A tyrosine sits in the middle of a largely helical site on the target, a bacterial DUF1844 domain-containing protein, offering a binder both a ring to lean on and a hydroxyl for hydrogen bonding. The binder is a 113-residue nanobody. All structures and binding outcomes here are computed predictions, not measurements.

Target sequence: MVDEINEEKLFQILFLHLVYSFQNLAIMQLGKIVNPTTNKVEKDLVQAKNTIDILRMLREKTKGNLSKEESDLIEQVIYTLQLNYADEVEKESKENKESKESESTDEKQNS

Starting nanobody: QVQLQESGGGLVQPGGSLRLSCAASGTIYTPIAMGWYRQAPGKERELVASILYGILPSYAESVEGRFTISRDNVKNTLYLQMNSLKPEDTAMYYCRDEQFGSWGQGTQVTVSS

Structure prediction before any mutation:
Amino acid sequence: MVDEINEEKLFQILFLHLVYSFQNLAIMQLGKIVNPTTNKVEKDLVQAKNTIDILRMLREKTKGNLSKEESDLIEQVIYTLQLNYADEVEKESKENKESKESESTDEKQNS
Amino acid sequence: QVQLQESGGGLVQPGGSLRLSCAASGTIYTPIAMGWYRQAPGKERELVASILYGILPSYAESVEGRFTISRDNVKNTLYLQMNSLKPEDTAMYYCRDEQFGSWGQGTQVTVSS
Repeated sequence: MVDEINEEKLFQILFLHLVYSFQNLAIMQLGKIVNPTTNKVEKDLVQAKNTIDILRMLREKTKGNLSKEESDLIEQVIYTLQLNYADEVEKESKENKESKESESTDEKQNS
Repeated sequence: QVQLQESGGGLVQPGGSLRLSCAASGTIYTPIAMGWYRQAPGKERELVASILYGILPSYAESVEGRFTISRDNVKNTLYLQMNSLKPEDTAMYYCRDEQFGSWGQGTQVTVSS
């Protein structure tokens, strides 16, 4: 008499959970949230790119087999993470140039 | 930081309906869970409805059957459809990003005859 969640609904929930889990991992690797194990922000853009590529692989291998809800989520997650990644790469580039310019200015300060 | 902005509040007669919206600005990712809260004058803020994964709603007993929470994953917009409104539903309504903890500024709902 205890009704079970049918397999179709269960698998939908599990797929959505999997996509959100990879989004959360990527967000952590992009430096947007703390690592709950270390309680520190630990940005790693190389790992962030790899995590995004895992989602892209998952999208490709499930193509044609997703409900609208599943498809909409994975597409939106990938899109948003790719924008985040590009922004963080740009920020790192600007920070590196600013540091080099500051060091050069300090070295020329003679008087 | 994401900023959440509610809209759709107002004055309505008992038995009426309102639809609240919550739009995120500055957000670039989809939160796993979101919620609607309300705070009546002199009372503590209380959870009204929440939605997990965009598909699993949960409701406070006082609003079940009358309110419907939903989320548009593409627009990343949270909704609260409020039907059969009662004077005791009068409150400031807030949306919240349950994953990351952000709050909206609130929208007033007033139900009076």

Residues are numbered sequentially along each chain, not by an antibody scheme. That tyrosine, target Tyr20, meets the binder's CDR1 and CDR2 loops and framework Arg71, while CDR3 reaches target Asn24, Ile27 and Ile33. Each variant is built on the best design so far, the reference, and its swaps carry forward only if it outranks that design.

The first variant is P31R+L56W. In the binder, CDR1's Pro31 grazes target Tyr20, and CDR2's Leu56 rests on target Ile13. On this prediction, the pair would make binding much weaker. No reliable pose emerges, so the new contacts are unknown. Proline restricts the backbone, and losing it may loosen CDR1, though the bulky tryptophan could also be responsible.

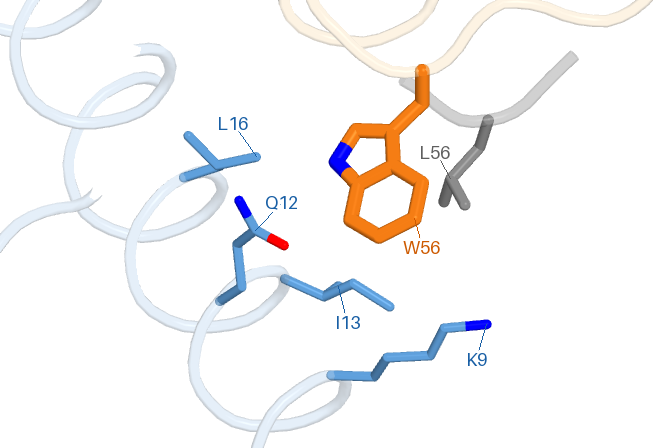
L56W, with the old side chain gray, the new one orange, and target Lys9, Gln12, Ile13 and Leu16 blue. Only one of the repeated predictions is pictured each time, with dashes for its possible hydrogen bonds; a bond that most other predictions lack is treated as absent in the text.

In I28Q+I55V, binder Ile28 starts against target Thr80 and Asn84, with a backbone hydrogen bond to the latter, and binder Ile55 against target Gln12, Leu16 and Glu69. Placed in the reference, these swaps shift predicted binding unfavorably. The pose is uncertain, but both reduce nonpolar surface, which may be the cost.

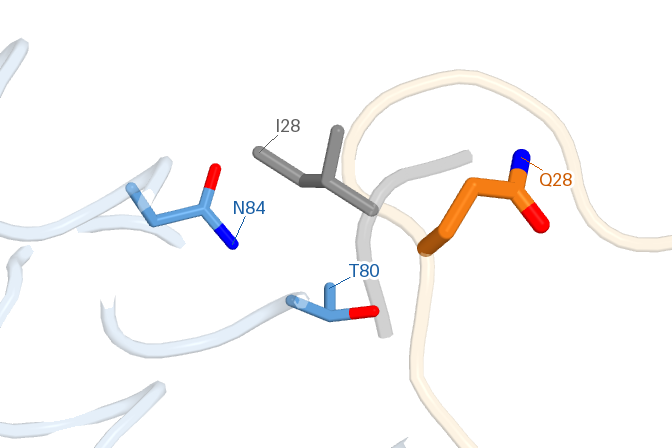
I28Q beside target Thr80 and Asn84.

T27I+F100L changes binder Thr27, which has no steady partner, and CDR3's Phe100, which lies on target Ile27 and Ile33. When you put these into the binder, predicted affinity rises, and the variant becomes the reference. The binder's new Ile27 reaches target Lys32, Leu100 keeps only target Ile33, and binder Ile28 stops packing against target Asn84. Isoleucine may suit the hydrocarbon stem of the lysine, although either swap could supply the gain.

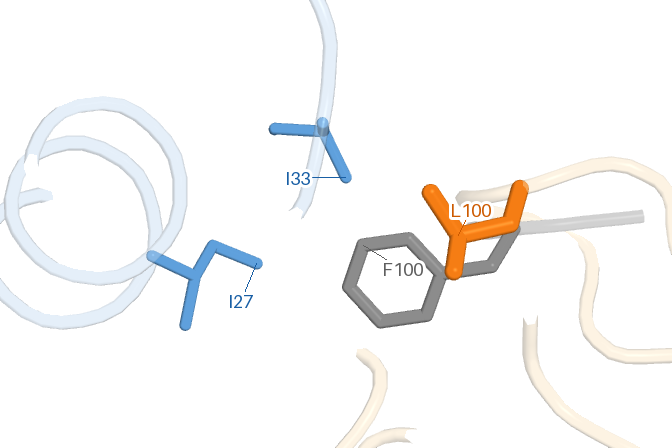
F100L with target Ile27 and Ile33.

T30I+I32F alters two CDR1 residues touching target Tyr20. Binder Thr30 also meets target Leu73 and makes a backbone hydrogen bond to target Gln23. The pair appears to boost modelled binding, and both swaps are kept. Ile30 preserves those contacts and adds target Gln76, while Phe32 stays on Tyr20. Trading a hydroxyl for hydrocarbon plausibly suits a spot beside a leucine and an aromatic ring, but the two contributions cannot be separated.

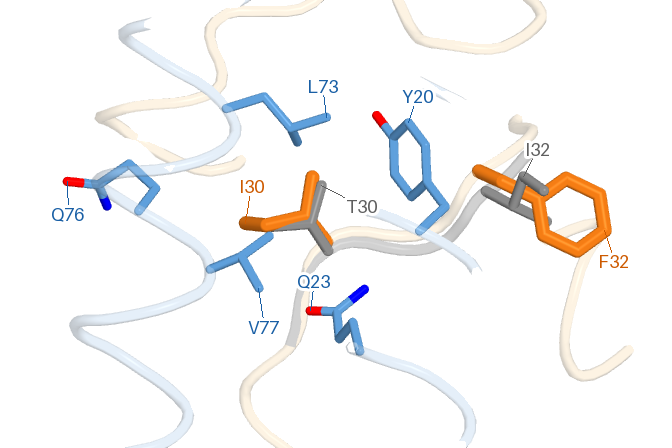
T30I+I32F among target Tyr20, Gln23, Leu73, Gln76 and Val77.

I30P+F32P revisits those two binder positions, both still against target Tyr20. By this calculation, the prolines would weaken binding greatly. Pro30 keeps the bond to target Gln23 and touches Leu73, Gln76 and Val77, but leaves Tyr20, which Pro32 still contacts. That lost contact may matter, or three consecutive prolines may constrain the loop too much.

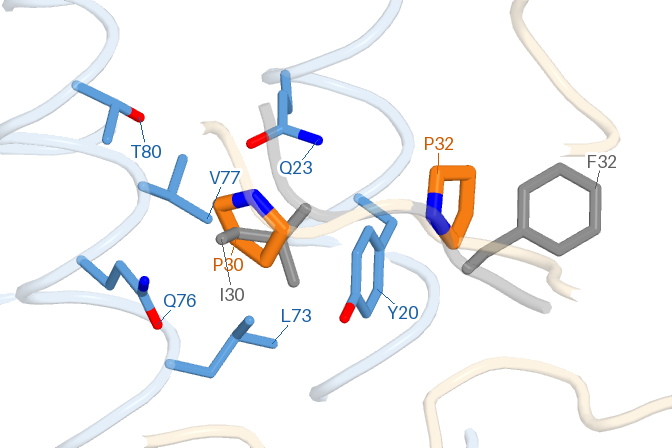
I30P+F32P with target Tyr20, Gln23, Leu73, Gln76, Val77 and Thr80.

F32L+Y53W replaces binder Phe32, on target Tyr20, and CDR2's Tyr53, which spans target Ile13, Leu16, His17 and Tyr20 and hydrogen-bonds to His17. In the reference, the swaps move computed binding sharply downward. Leu32 still meets Tyr20, but Trp53 retains only Leu16 and Tyr20. The larger ring probably fits this stretch of helix poorly, and it lacks tyrosine's hydroxyl.

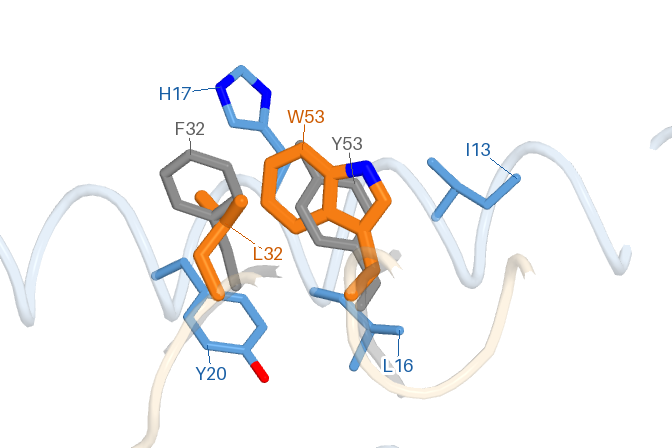
F32L+Y53W facing target Ile13, Leu16, His17 and Tyr20.

Next comes Y29F+I55L. Binder Tyr29 lies against target Gln23 and Ile27, and binder Ile55 against target Gln12, Leu16 and Glu69. When you make both swaps, expected affinity falls steeply. The variant cannot be placed with confidence, so contacts offer no explanation. One swap removes a hydroxyl and the other moves a branch point, a reminder that conservative changes need not be harmless.

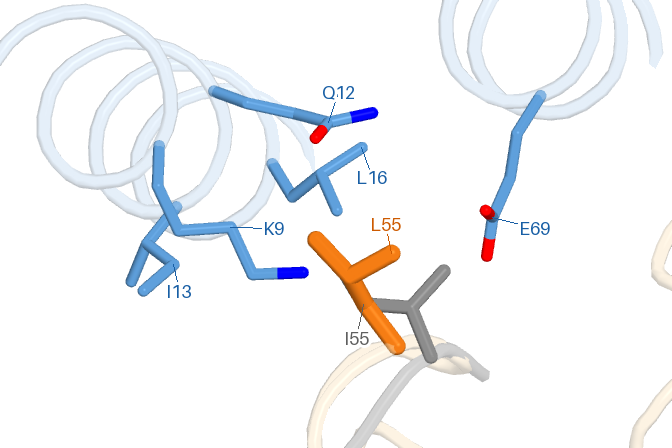
I55L near target Lys9, Gln12, Ile13, Leu16 and Glu69.

P31I+L100N changes two binder residues with only light contacts in the reference, Pro31 to target Tyr20 and Leu100 to target Ile33. Per the prediction, the pair appears to compromise binding severely, and no dependable pose results. A residue that hardly meets the target may still shape its loop, as proline often does.

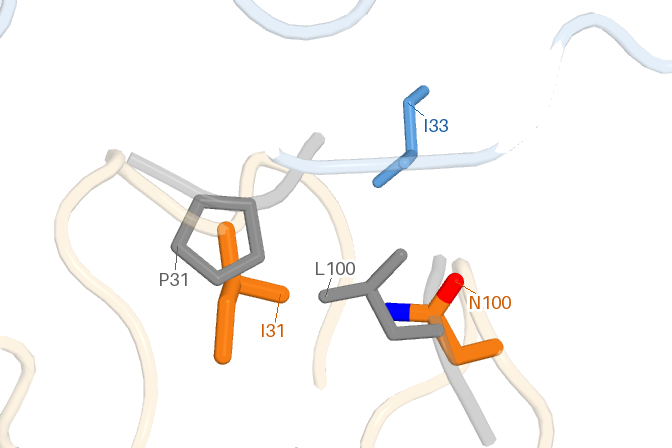
P31I+L100N, shown with target Ile33.

P31M+G54V replaces binder Pro31 and CDR2's Gly54, each just brushing target Tyr20. On this prediction, binding would be far weaker. The pose is again unresolved. Glycine permits backbone angles that valine resists, so either loop, or both, may lose its shape.

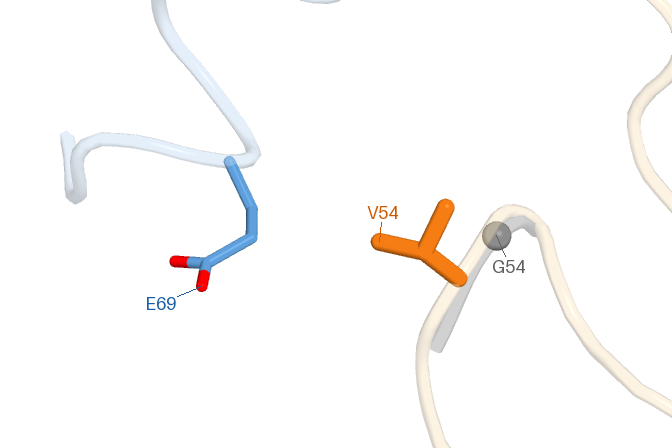
G54V beside target Glu69.

In Y29L+I30F, the outgoing Tyr29 touches target Gln23 and Ile27, and the outgoing Ile30 touches target Tyr20, Leu73 and Gln76. Added to the reference, the pair shifts modelled binding for the worse. Leu29 keeps both partners, but Phe30 lies on target Gln76, Val77 and Thr80, and binder Ile28 loses Thr80. The ring may be too large for the space by Tyr20 and Leu73.

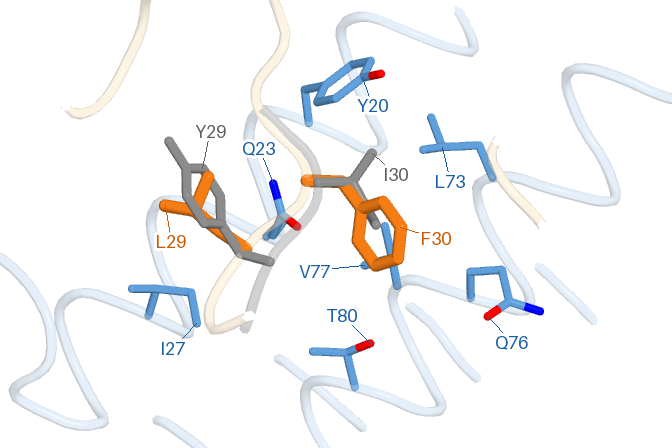
Y29L+I30F among target Tyr20, Gln23, Ile27, Leu73, Gln76, Val77 and Thr80.

P31R+Y53M exchanges binder Pro31, at the edge of target Tyr20, and binder Tyr53, the hydrogen-bond partner of target His17. When you introduce them, predicted affinity drops a long way. Arg31 only skims Tyr20, and Met53 loses both target Ile13 and the hydrogen bond. Binder Phe32 gains His17, while Ile55 loses target Gln12. A flexible methionine probably cannot stand in for a flat ring with a polar tip.

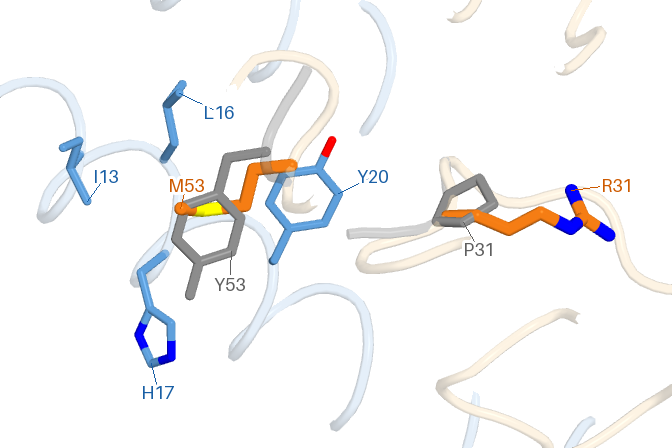
P31R+Y53M with target Ile13, Leu16, His17 and Tyr20.

F32M+Y53I swaps two binder aromatics that share target Tyr20, with Tyr53 also covering target Ile13, Leu16 and His17. The combination appears to damage computed binding badly. There is no trustworthy pose to inspect, but a short, branched isoleucine seems unlikely to match tyrosine's reach.

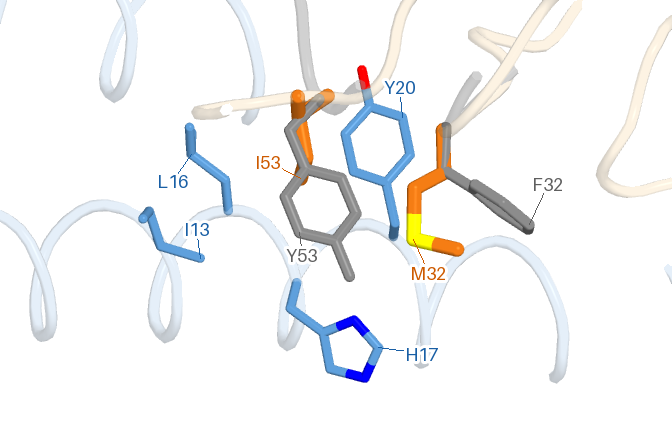
F32M+Y53I beside target Ile13, Leu16, His17 and Tyr20.

F32P+I55L combines two swaps already seen with other partners. Binder Phe32 sits on target Tyr20, and Ile55 on target Gln12, Leu16 and Glu69. This time the prediction is for stronger binding, and the variant becomes the reference. Pro32 keeps Tyr20, while Leu55 keeps only Gln12. Binder Ile28 moves to target Lys32, giving up Thr80 and its bond to Asn84. These contacts do not explain the gain, though proline may steady CDR1. The earlier losses with these swaps may therefore stem from their companions, I30P and Y29F, or from the particular combinations.

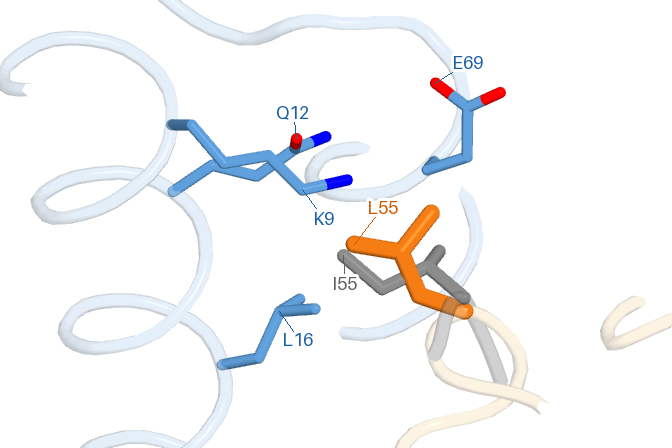
I55L with target Lys9, Gln12, Leu16 and Glu69.

I28Q+P32N acts on binder Ile28, now against target Lys32, and Pro32, against target Tyr20. Set into the reference, these swaps shift predicted binding very unfavorably. Gln28 makes a backbone hydrogen bond to target Asn84 but leaves Lys32, and Asn32 remains on Tyr20. Polar amides may pay more to shed water than they recover here, and the loop may also become more flexible.

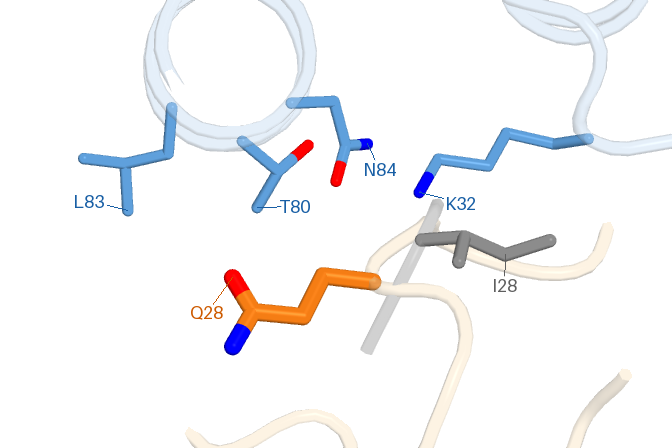
I28Q near target Lys32, Thr80, Leu83 and Asn84.

In I27L+L100V, the binder's Ile27 begins with a backbone hydrogen bond to target Asn84, and Leu100 just reaches target Ile33. When you put in the pair, modelled affinity falls. Leu27 only grazes target Thr80 and Asn84, the backbone bond passes to binder Ile28, and Val100 has no lasting contact. A small slip of CDR1 or the shorter CDR3 side chain could account for it.

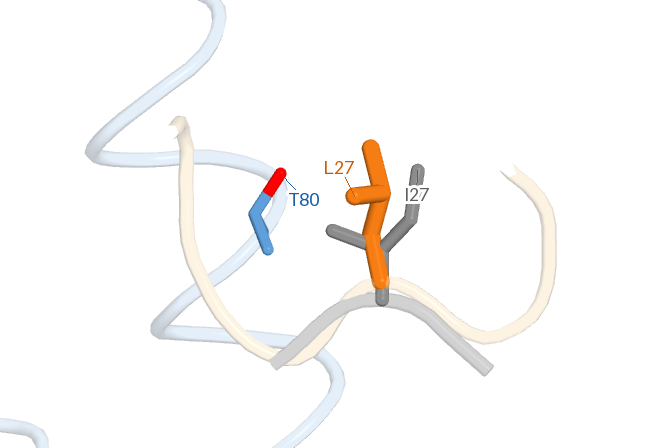
I27L beside target Thr80.

Y29I+Y53N replaces two binder tyrosines, Tyr29 on target Gln23 and Ile27, and Tyr53 along the target helix from Ile13 to Tyr20. As computed, the pair appears to undermine binding heavily. No clear pose is found, and the loss of two broad rings is a plausible cause.

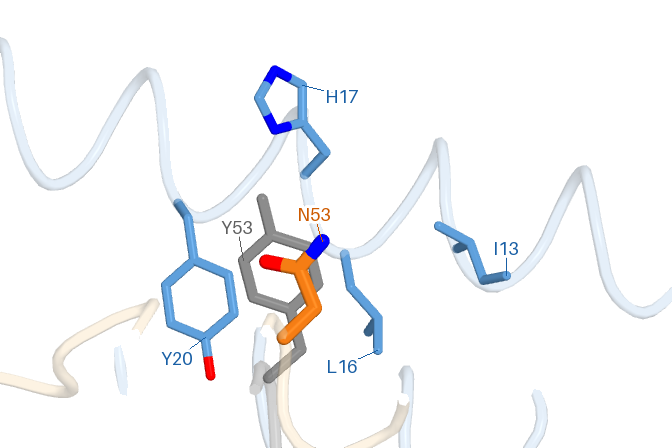
Y53N facing target Ile13, Leu16, His17 and Tyr20.

I30W+Y53F changes binder Ile30, now among target Tyr20, Leu73, Gln76 and Val77, and binder Tyr53, bonded to target His17. On this prediction, the swaps would leave binding much weaker. Trp30 gains a hydrogen bond to target Thr80 but abandons Tyr20 and Leu73. Phe53 keeps all the tyrosine's packing partners without its hydrogen bond. Excess bulk, the missing hydroxyl or both may be to blame.

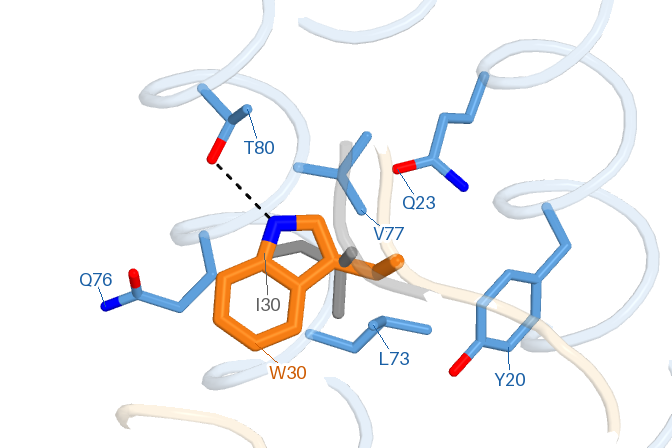
I30W among target Tyr20, Gln23, Leu73, Gln76, Val77 and Thr80.

The best design overall carries T27I+T30I+I32P+I55L+F100L. It ranks far above the start in predicted binding, and its interface is modelled with moderate confidence.

Final sequence: QVQLQESGGGLVQPGGSLRLSCAASGIIYIPPAMGWYRQAPGKERELVASILYGLLPSYAESVEGRFTISRDNVKNTLYLQMNSLKPEDTAMYYCRDEQLGSWGQGTQVTVSS

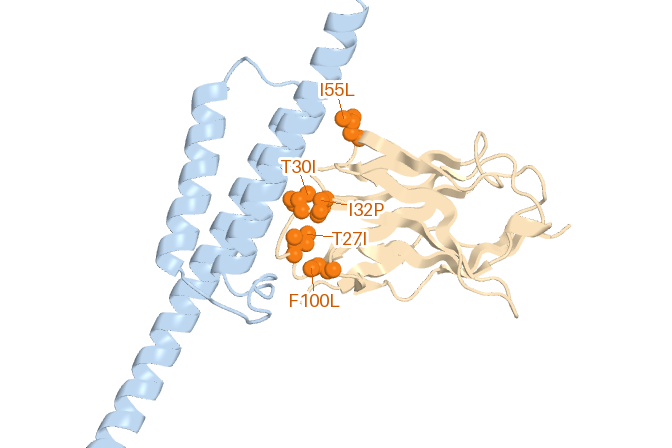
The final complex, with the target pale blue, the binder pale orange, and side chains that differ from the start as orange spheres.

The predictions favor a binder that surrounds target Tyr20 with closely fitting, mostly nonpolar side chains, though every swap comes paired, so preferences at single positions are inferences. At the center, they favor tyrosine at binder position 53, lying along the helix and bonding to target His17, and a medium-sized hydrophobe such as isoleucine at 30, bridging target Tyr20 and Leu73. Binder Tyr29 covers target Gln23 and Ile27, while Pro31 and Gly54 probably maintain loop shape. Proline at 32 is favored together with leucine at 55, as is isoleucine at 27 with leucine at 100. Binder Arg71 and Gln99 hydrogen-bond to target Tyr20 and Asn24, respectively, but no variant tests them. The predictions argue against replacing binder Tyr53, Tyr29 or Pro31, against proline or large rings at 30, and against polar amides at 28, 32 or 100.